Engineer: The surface in question is one face of an immunoglobulin-like domain from the roundworm Panagrolaimus, built mostly of neighbouring strands with a few loops at the edges. A nanobody covers it. These are the two starting sequences.

Target: MVPLQDKRALIGQNVQLECQIEGHPDPVIKWLKDGHNVTSCPDYEMTQNGKKHALVIRTAQGADCGRFTIQAMNAAGIKQSTCMLIVAPAPTPIPGGSMSIS

Starting nanobody: QVKLEESGGGLVQAGRSLRLSCAASEHLSSLNWMGWFRQAPGKERESVAVIDTDSGGASYADSVKGRFTISRDNAKKTLYLQMNSLKPEDTAVYYCAATSYLSTEWHSWGQGTQVTVSS

Modelled complex:
């Protein structure tokens, strides 16, 4: 398993939380946010390409901050990986300025 | 703190079927993953079948795939194991188990029910 990594993003950005998971038998996958199942949440797109699993947030919002966990379960066992997503406002532009010096 | 109680075990001839039940003291939605395990005399406890209580997605040990089916009934707070085409090597004590969210450990276990398959 290649684990999830913590991520920082700005409001409005596309965010992809990804990991790699191997298992025999092929595992059952579940995504949690702050301990709550979000696998069916329409705002989050879950993708799989071979071993690569990702949760995609097209337009990140402040409410998307939190701990994201992927769990993989098969008859051999249960594994999980957790990361923190922080979504912050974009930096404020220089107010009132119409003049640039460069 | 969840209590799990198995039933449905017994003595059965090879080739026949049994259905095991596991009654839970809580709604299954609070029990993230559930499963059936077994332990034969002189052997380590092994996983038989596991299920996502939310989606119903399941995984099976190779030795039972195609013969056993795990299922759940959330309204009845019950986990099932349908065991078809039983073989003498299926003889074991069968245990129901559950996790909680954010756990990778099977921390709730039933007392077990004996299944004996005679040839």
């Amino acid at each position: 398993m290649v684990p999830l990594q913590d991520k920082r993003a700005l409001i409005g950005q596309n965010v992809q939380l990804e990991c790699q998971i191997e298992g025999h038998p092929d595992p059952v996958i579940k995504w949690l946010k702050d301990g709550h199942n979000v696998t069916s949440c329409p705002d989050y797109e879950m993708t799989q390409n071979g071993k690569k699993h990702a949760l995609v947030i097209r337009t990140a919002q402040g409410a998307d901050c939190g701990r994201f966990t992927i769990q993989a379960m098969n008859a051999a066992g249960i594994k999980q990986s957790t990361c923190m997503l922080i979504v912050a406002p974009a930096p404020t532009p220089i107010p009132g300025g119409s003049m640039s010096i460069s | 703190q969840v209590k799990l109680e198995e039933s449905g075990g017994g003595l059965v001839q090879a080739g026949r079927s049994l259905r095991l039940s596991c009654a839970a003291s809580e709604h299954l939605s609070s029990l993230n993953w559930m499963g059936w395990f077994r332990q034969a005399p002189g052997k380590e406890r092994e996983s038989v079948a596991v299920i996502d209580t939310d989606s119903g997605g399941a995984s099976y040990a190779d030795s039972v795939k195609g013969r056993f089916t795990i299922s759940r009934d959330n309204a009845k707070k019950t986990l099932y194991l349908q065991m078809n085409s039983l073989k003498p090597e299926d003889t074991a004590v069968y245990y129901c188990a559950a996790t909680s969210y954010l756990s990778t450990e099977w921390h709730s276990w039933g007392q077990g029910t004996q299944v004996t398959v005679s040839s």

What does the nanobody meet there?

Analyst: A mixed surface. On the target's strands, Val28, Met73 and Ile78 offer greasy patches, Lys30 brings a positive charge, and Gln71 and Gln80 are polar. Leu32 and Gly35 sit to one side, Asn74 and Ala75 to another. Numbering simply runs along each chain. The complexes are models, and every change in binding discussed here is a computed prediction, not a measurement.

In the starting nanobody, Trp33 in CDR1 lies across Val28, Lys30, Gln71, Met73 and Ile78. Asn32 beside it hydrogen-bonds to Lys30 and Gln71. In CDR2, Asp52 and Asp54 form salt bridges with Lys30, Val50 touches Met73 and Asn74, and Ser59 bonds to the backbone of Ala75. In CDR3, Tyr101 and Leu102 reach Leu32, while Thr104 and Trp106 meet Ile78.

Engineer: Take that as the template. The first variant carries two mutations, Asn32Thr in CDR1 and Thr99Ser in CDR3. Both new residues are small and polar. What happens?

Analyst: It ranks much lower, so the template stays as it is. Asn32 had bonded to Lys30 through its backbone, and to Lys30 and Gln71 through its side chain; Thr99 had only slight contact with Ile78. Neither new residue is placed reliably in the model, so the contacts can't say which mutation does the harm, or how.

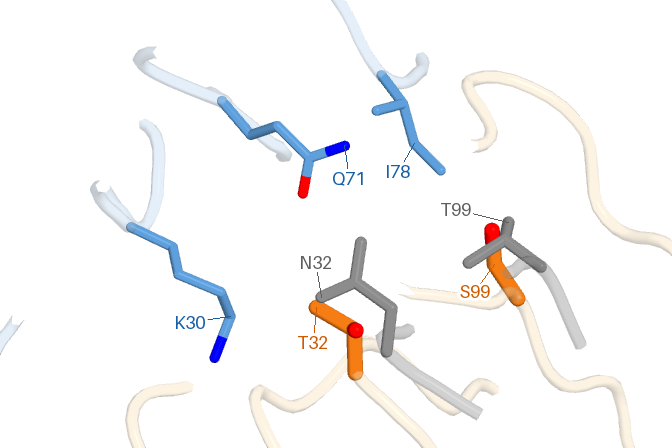
Asn32Thr and Thr99Ser near target residues Lys30, Gln71 and Ile78, with the old side chains in gray, the new ones in orange and the target in blue. Here and below, any dashes link polar atoms that lie close in one sampled model; the text counts only contacts that most of the models share.

Engineer: Next is a single mutation in CDR1, Trp33Phe. The ring gets smaller and loses its polar group. Does the centre of the interface tolerate that?

Analyst: This variant ranks higher and becomes the template. Phe33 still lies against Lys30, Gln71, Met73 and Ile78, but gives up Trp33's contact with Val28 and its hydrogen bond to Gln71. Asp54 now also rests against Lys30. A smaller aromatic ring probably suits this crowded spot better, though that is an inference; the contact list alone would not have favoured the change.

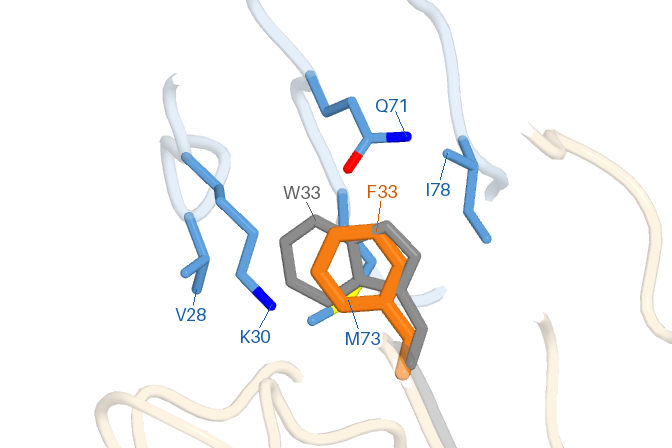
Trp33Phe beside target residues Val28, Lys30, Gln71, Met73 and Ile78.

Engineer: With Phe33 in the template, the next variant is Thr99Leu in CDR3. Leucine could offer Ile78 a greasier partner. Does it?

Analyst: It does touch Ile78, yet the mutation is predicted to be very harmful, and the template is unchanged. Around it, Trp106 shifts from Ile78 to Met73, Thr104 loses Lys79, and Asp54 no longer rests against Lys30. Asp52 gains Val28 and Asp62 gains a bond to His24, which evidently doesn't compensate. The likely reason is leucine's extra bulk, which may disturb the rest of the loop.

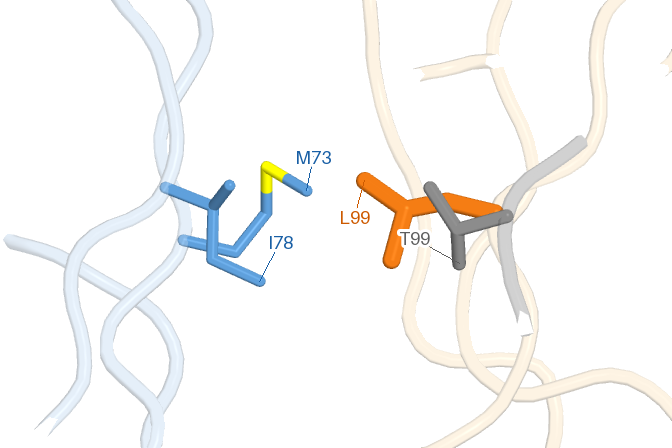
Thr99Leu beside target residues Met73 and Ile78.

Engineer: Then a pair: Asn32Ala in CDR1 and Tyr101His in CDR3. One removes a polar side chain, the other swaps one ring for a smaller, more polar one. How does the variant fare?

Analyst: It ranks far worse, and the template stands. Asn32 had its bonds to Lys30 and Gln71, and Tyr101 lay against Leu32. Neither replacement has a dependable position in the model. Histidine is a less greasy partner for Leu32, which may contribute, but the pair leaves the blame undivided.

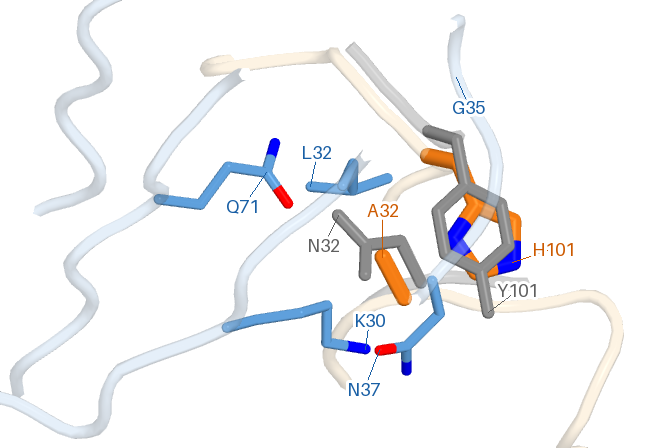
Asn32Ala and Tyr101His near target residues Lys30, Leu32, Gly35, Asn37 and Gln71.

Engineer: Another pair, Val50Asn in CDR2 and Leu102Ile in CDR3. The first trades a greasy side chain for a polar one, the second only reshapes a greasy one. Where does it land?

Analyst: Level with the template, so the mutations are predicted to be harmless together, and they are not carried forward. Asn50 keeps Met73 and replaces its packing on Asn74 with a side-chain bond to that residue's backbone. Ile102 still touches Leu32 and Gly35 but loses Thr69, and its backbone bond moves from Gln80 to Gln71. Elsewhere, Asp62 bonds to His24 and Thr104 swaps Lys79 for Gln71, while Tyr101 loses Leu32 and Asp54 its packing on Lys30. Gains and losses seem to offset each other.

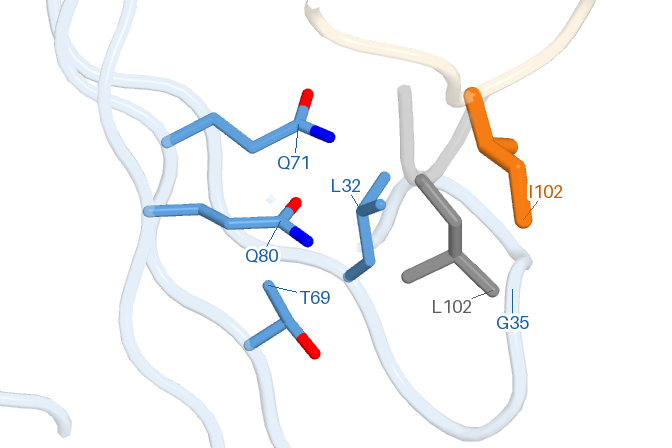
Leu102Ile beside target residues Leu32, Gly35, Thr69, Gln71 and Gln80.

Engineer: Now Phe33Trp, which restores the original CDR1 residue, together with Gly57Ala in CDR2. Gly57 has only slight contact with Val28 and Met73. Better or worse?

Analyst: The variant ranks lower, and Phe33 and Gly57 remain in the template. Trp33 recovers Val28 and the hydrogen bond to Gln71, and Ala57 also reaches Val28, but Asp54 loses its packing on Lys30. The result agrees with the earlier gain from the smaller ring at 33, although Gly57Ala may share the blame.

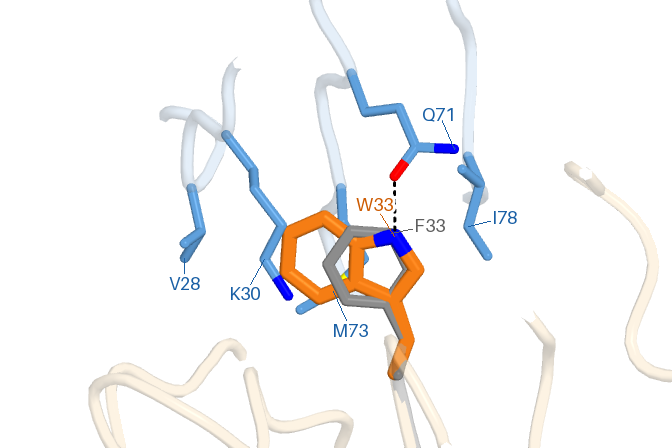
Phe33Trp beside target residues Val28, Lys30, Gln71, Met73 and Ile78.

Engineer: CDR2 again, with Val50Met and Gly57Tyr. Both side chains grow, and both could reach more of the target. Does the extra reach pay?

Analyst: No, this one ranks far lower and the template holds. Met50 keeps Met73 and trades Asn74 for Ala75, while Tyr57 lies against Val28. The new contacts are real in the model but do not help. Too much bulk on this part of the surface is a plausible cause, with no way to split it between the two positions.

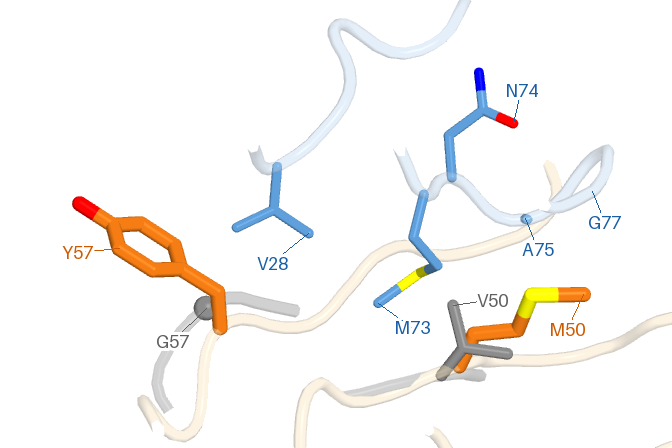
Val50Met and Gly57Tyr near target residues Val28, Met73, Asn74, Ala75 and Gly77.

Engineer: The next variant has Ser59Met in CDR2 and Ser103Pro in CDR3. Ser59 touches Asn74 and Ala75 and bonds to the backbone of Ala75; Ser103 has only slight contact with Gln71, Ile78 and Gln80. What follows?

Analyst: A much worse rank, with no change to the template. The model places neither Met59 nor Pro103 reliably. Methionine's side chain cannot supply the hydrogen bond that Ser59 makes to Ala75, which is one likely cost. Proline's share of the damage remains unknown.

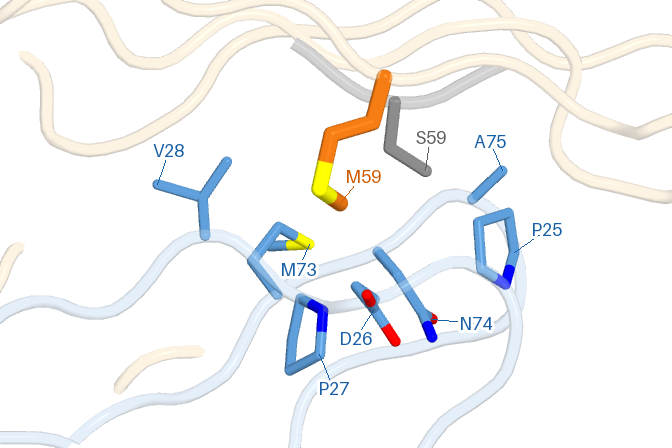
Ser59Met near target residues Pro25, Asp26, Pro27, Val28, Met73, Asn74 and Ala75.

Engineer: Here Phe33Met in CDR1 comes with Ser59Trp in CDR2. One position loses its ring and the other gains a large one. Is the exchange predicted to work?

Analyst: It is predicted to be strongly harmful, so the template keeps Phe33 and Ser59. Phe33 had covered Lys30, Gln71, Met73 and Ile78, and Ser59 held the edge at Asn74 and Ala75. Both replacements lack a trustworthy placement. Tryptophan is far larger than serine, so crowding at 59 is a fair suspicion, but the loss of the ring at 33 could matter as much.

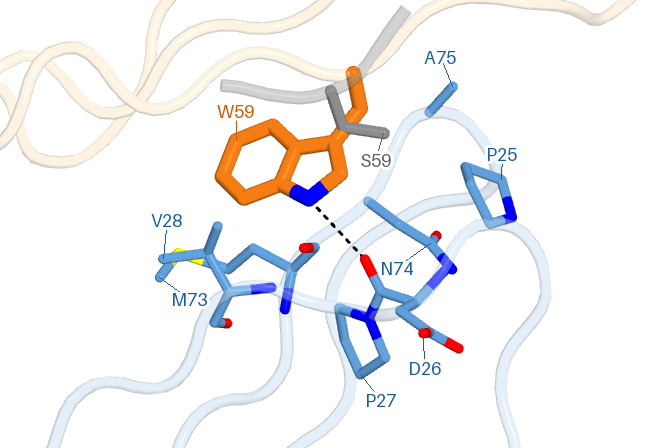
Ser59Trp near target residues Pro25, Asp26, Pro27, Val28, Met73, Asn74 and Ala75.

Engineer: Over to CDR3, with Thr104Val and Trp106Tyr. Thr104 touches Ile78, Lys79 and Gln80; Trp106 touches Ile78. Does the variant move up or down?

Analyst: Up: it ranks better, and both mutations enter the template beside Phe33. Val104 keeps Ile78 and Gln80 but drops Lys79, and Tyr106 stays against Ile78. Leu102's backbone bond passes from Gln80 to Gln71, while its contact with Thr69 and Tyr101's with Leu32 disappear. Valine is a greasier neighbour for Ile78 than threonine, which may help, but the two mutations are not separated.

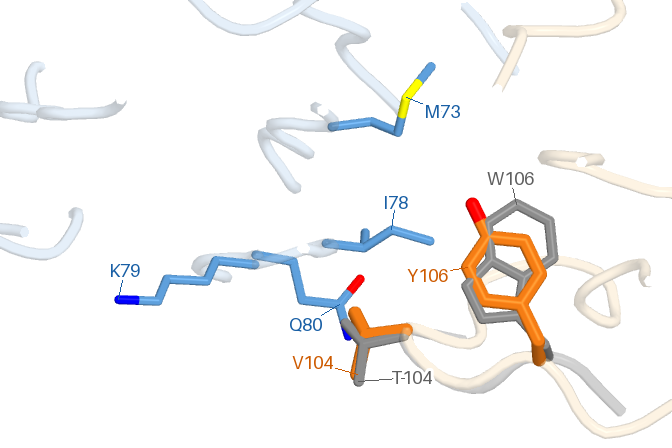
Thr104Val and Trp106Tyr beside target residues Met73, Ile78, Lys79 and Gln80.

Engineer: On that new template, Thr53Val in CDR2 is tested alone. Thr53 has no steady contact with the target. Does changing it matter?

Analyst: Hardly: the variant ranks about the same, and the mutation is not adopted. Val53 makes no steady contact either, which probably explains the indifference. CDR3 does shift in the model, with Tyr101 back on Leu32, Leu102 back on Thr69, and Leu102's backbone bond returning from Gln71 to Gln80, but the ranking doesn't register it.

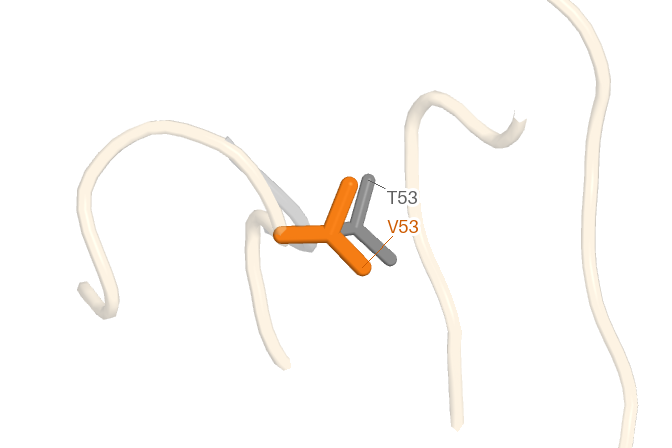
Thr53Val, with no target residue close enough to be drawn.

Engineer: Phe33Arg in CDR1 is next, with Tyr106Trp in CDR3 restoring the original residue there. Arginine brings charge and hydrogen-bonding ability to the centre. What is predicted?

Analyst: Serious harm; the variant ranks far below the template, which is kept. Arg33 bonds to the backbone of Val28 and Gln71 and still touches Met73 and Ile78, but its positive charge lies close to that of Lys30. That repulsion is a likely cost. Trp106 remains on Ile78, and several CDR3 contacts rearrange, so its contribution can't be ruled out.

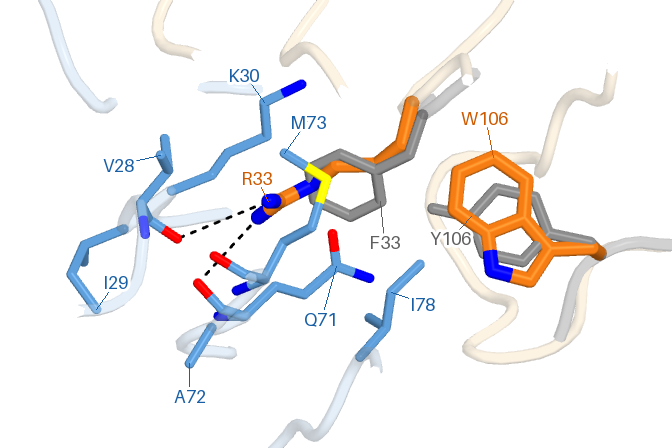
Phe33Arg and Tyr106Trp near target residues Val28, Ile29, Lys30, Gln71, Ala72, Met73 and Ile78.

Engineer: A gentler-looking pair: Phe33Tyr in CDR1, which keeps the ring, and Asp52Glu in CDR2, which keeps the charge. Is there a difference?

Analyst: None to speak of; it ranks about equal, and the template is retained. Tyr33 holds Gln71, Met73 and Ile78 and adds a hydrogen bond to Gln71. Glu52 keeps the salt bridge with Lys30 and also lies against it, but Asp54 loses both its packing and its salt bridge there. Preserving the aromatic ring and the negative charge probably accounts for the tolerance.

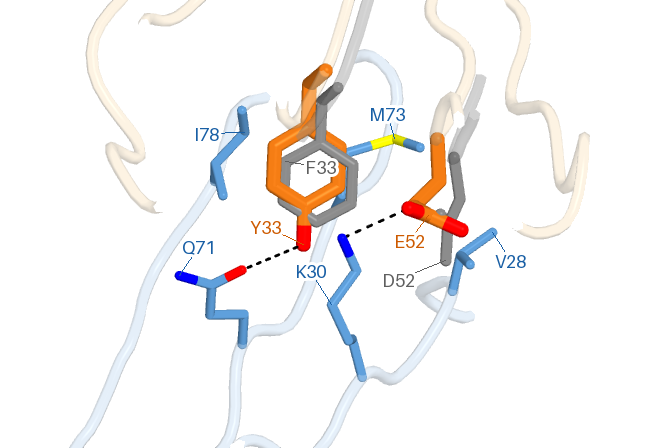
Phe33Tyr and Asp52Glu beside target residues Val28, Lys30, Gln71, Met73 and Ile78.

Engineer: Now Phe33Ile in CDR1 and Val104Trp in CDR3. The first stays greasy without a ring, and the second becomes much larger. How does that rank?

Analyst: Far lower, leaving Phe33 and Val104 in place. Phe33 had touched Gln71, Met73 and Ile78, and Val104 had touched Ile78 and Gln80; the model is unsure where either new side chain goes. Losing the ring at 33 and adding bulk at 104 are both credible causes, and the variant can't tell them apart.

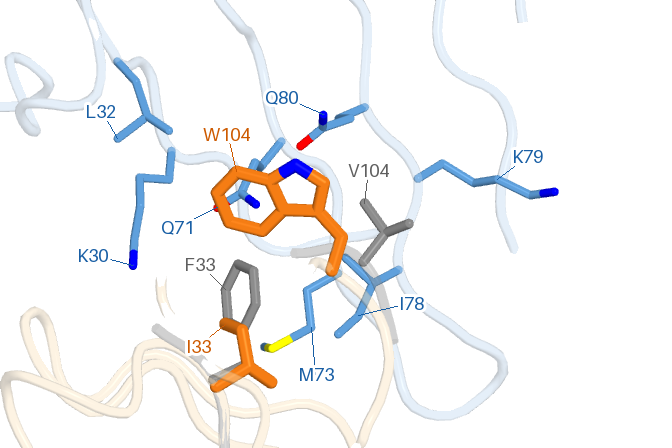
Phe33Ile and Val104Trp near target residues Lys30, Leu32, Gln71, Met73, Ile78, Lys79 and Gln80.

Engineer: CDR2 returns with Val50Leu and Gly57Ser, smaller steps than methionine and tyrosine. Are they easier to accept?

Analyst: They are not; the variant ranks much worse and the template is untouched. Leu50 keeps Met73 and Asn74 and adds Ala75, and Ser57 reaches Val28, while Asp54 loses its packing on Lys30. Even modest added size may be unwelcome here, but the contacts do not fully explain so large a drop.

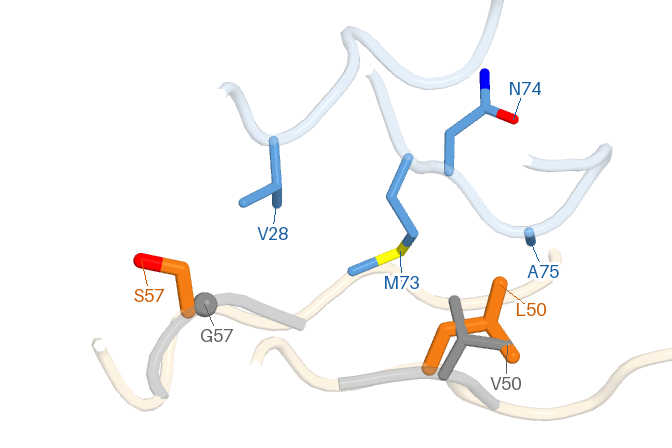
Val50Leu and Gly57Ser beside target residues Val28, Met73, Asn74 and Ala75.

Engineer: And Asn32Gly in CDR1 with Leu102Gly in CDR3? Both side chains vanish, including Asn32's bonds to Lys30 and Gln71 and Leu102's contacts with Leu32 and Gly35.

Analyst: The variant ranks higher and replaces the template. Gly32 keeps the backbone bond to Lys30, and Gly102 keeps its backbone bond to Gln71. Tyr101 regains Leu32, and Ser103 adds a backbone bond to Gln71. Glycine's small size and flexibility may let the loops settle closer to the target, though the pair doesn't show which position matters more.

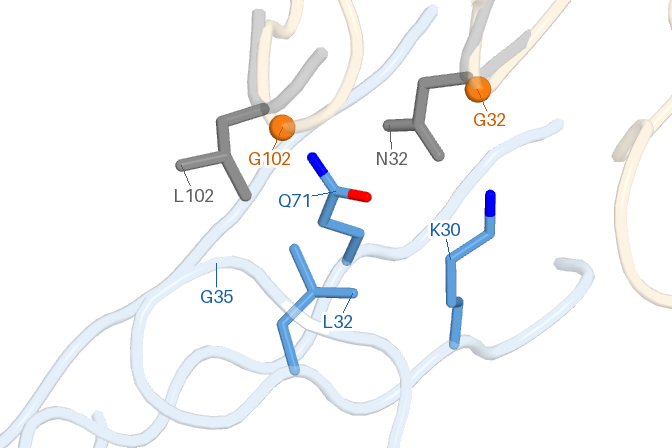
Asn32Gly and Leu102Gly beside target residues Lys30, Leu32, Gly35 and Gln71.

Engineer: Which design comes out on top overall?

Analyst: That one. It combines Asn32Gly, Trp33Phe, Leu102Gly, Thr104Val and Trp106Tyr, and is predicted to rank far above the starting nanobody.

Best design: QVKLEESGGGLVQAGRSLRLSCAASEHLSSLGFMGWFRQAPGKERESVAVIDTDSGGASYADSVKGRFTISRDNAKKTLYLQMNSLKPEDTAVYYCAATSYGSVEYHSWGQGTQVTVSS

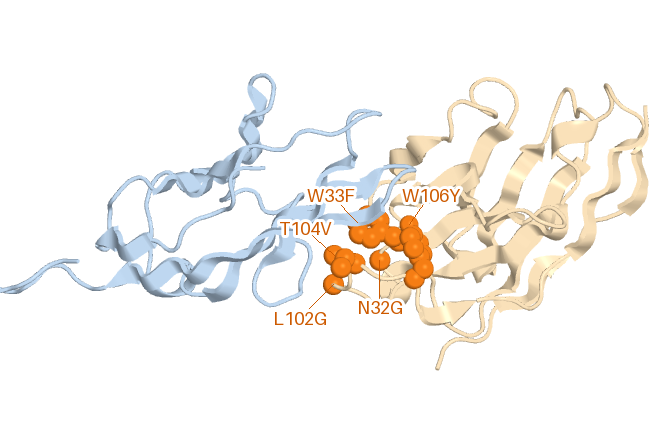
The whole complex, with the target in pale blue, the nanobody in pale orange and the side chains that differ from the start as orange spheres.

Engineer: So what does this target want from a binder?

Analyst: The predictions favor a mid-sized aromatic ring at 33, over Gln71, Met73 and Ile78. Phenylalanine beats tryptophan in the one clean test, and tyrosine looks acceptable; methionine, isoleucine and arginine appear only in variants that fall far behind, each with a second mutation. Around Lys30, they favor negative charge at 52 and 54 and argue against adding a positive one nearby.

At the Ala75 edge, keep a small, hydrogen-bonding serine at 59; both large replacements sit in failing pairs. Val50 is best left alone or, more tentatively, made asparagine, and Gly57 left as glycine, since every variant that changes it ranks lower. In CDR3, keep Thr99, because leucine there is harmful by itself. Tyr101 is worth keeping for Leu32, and compact valine at 104 with tyrosine at 106 suits Ile78, as a pair.

Glycine at 32 and 102 also works as a pair, which suggests that backbone bonds to Lys30 and Gln71 can serve without those side chains. The broader caution is that extra contacts are not enough: several variants touch more of the target and still rank far worse.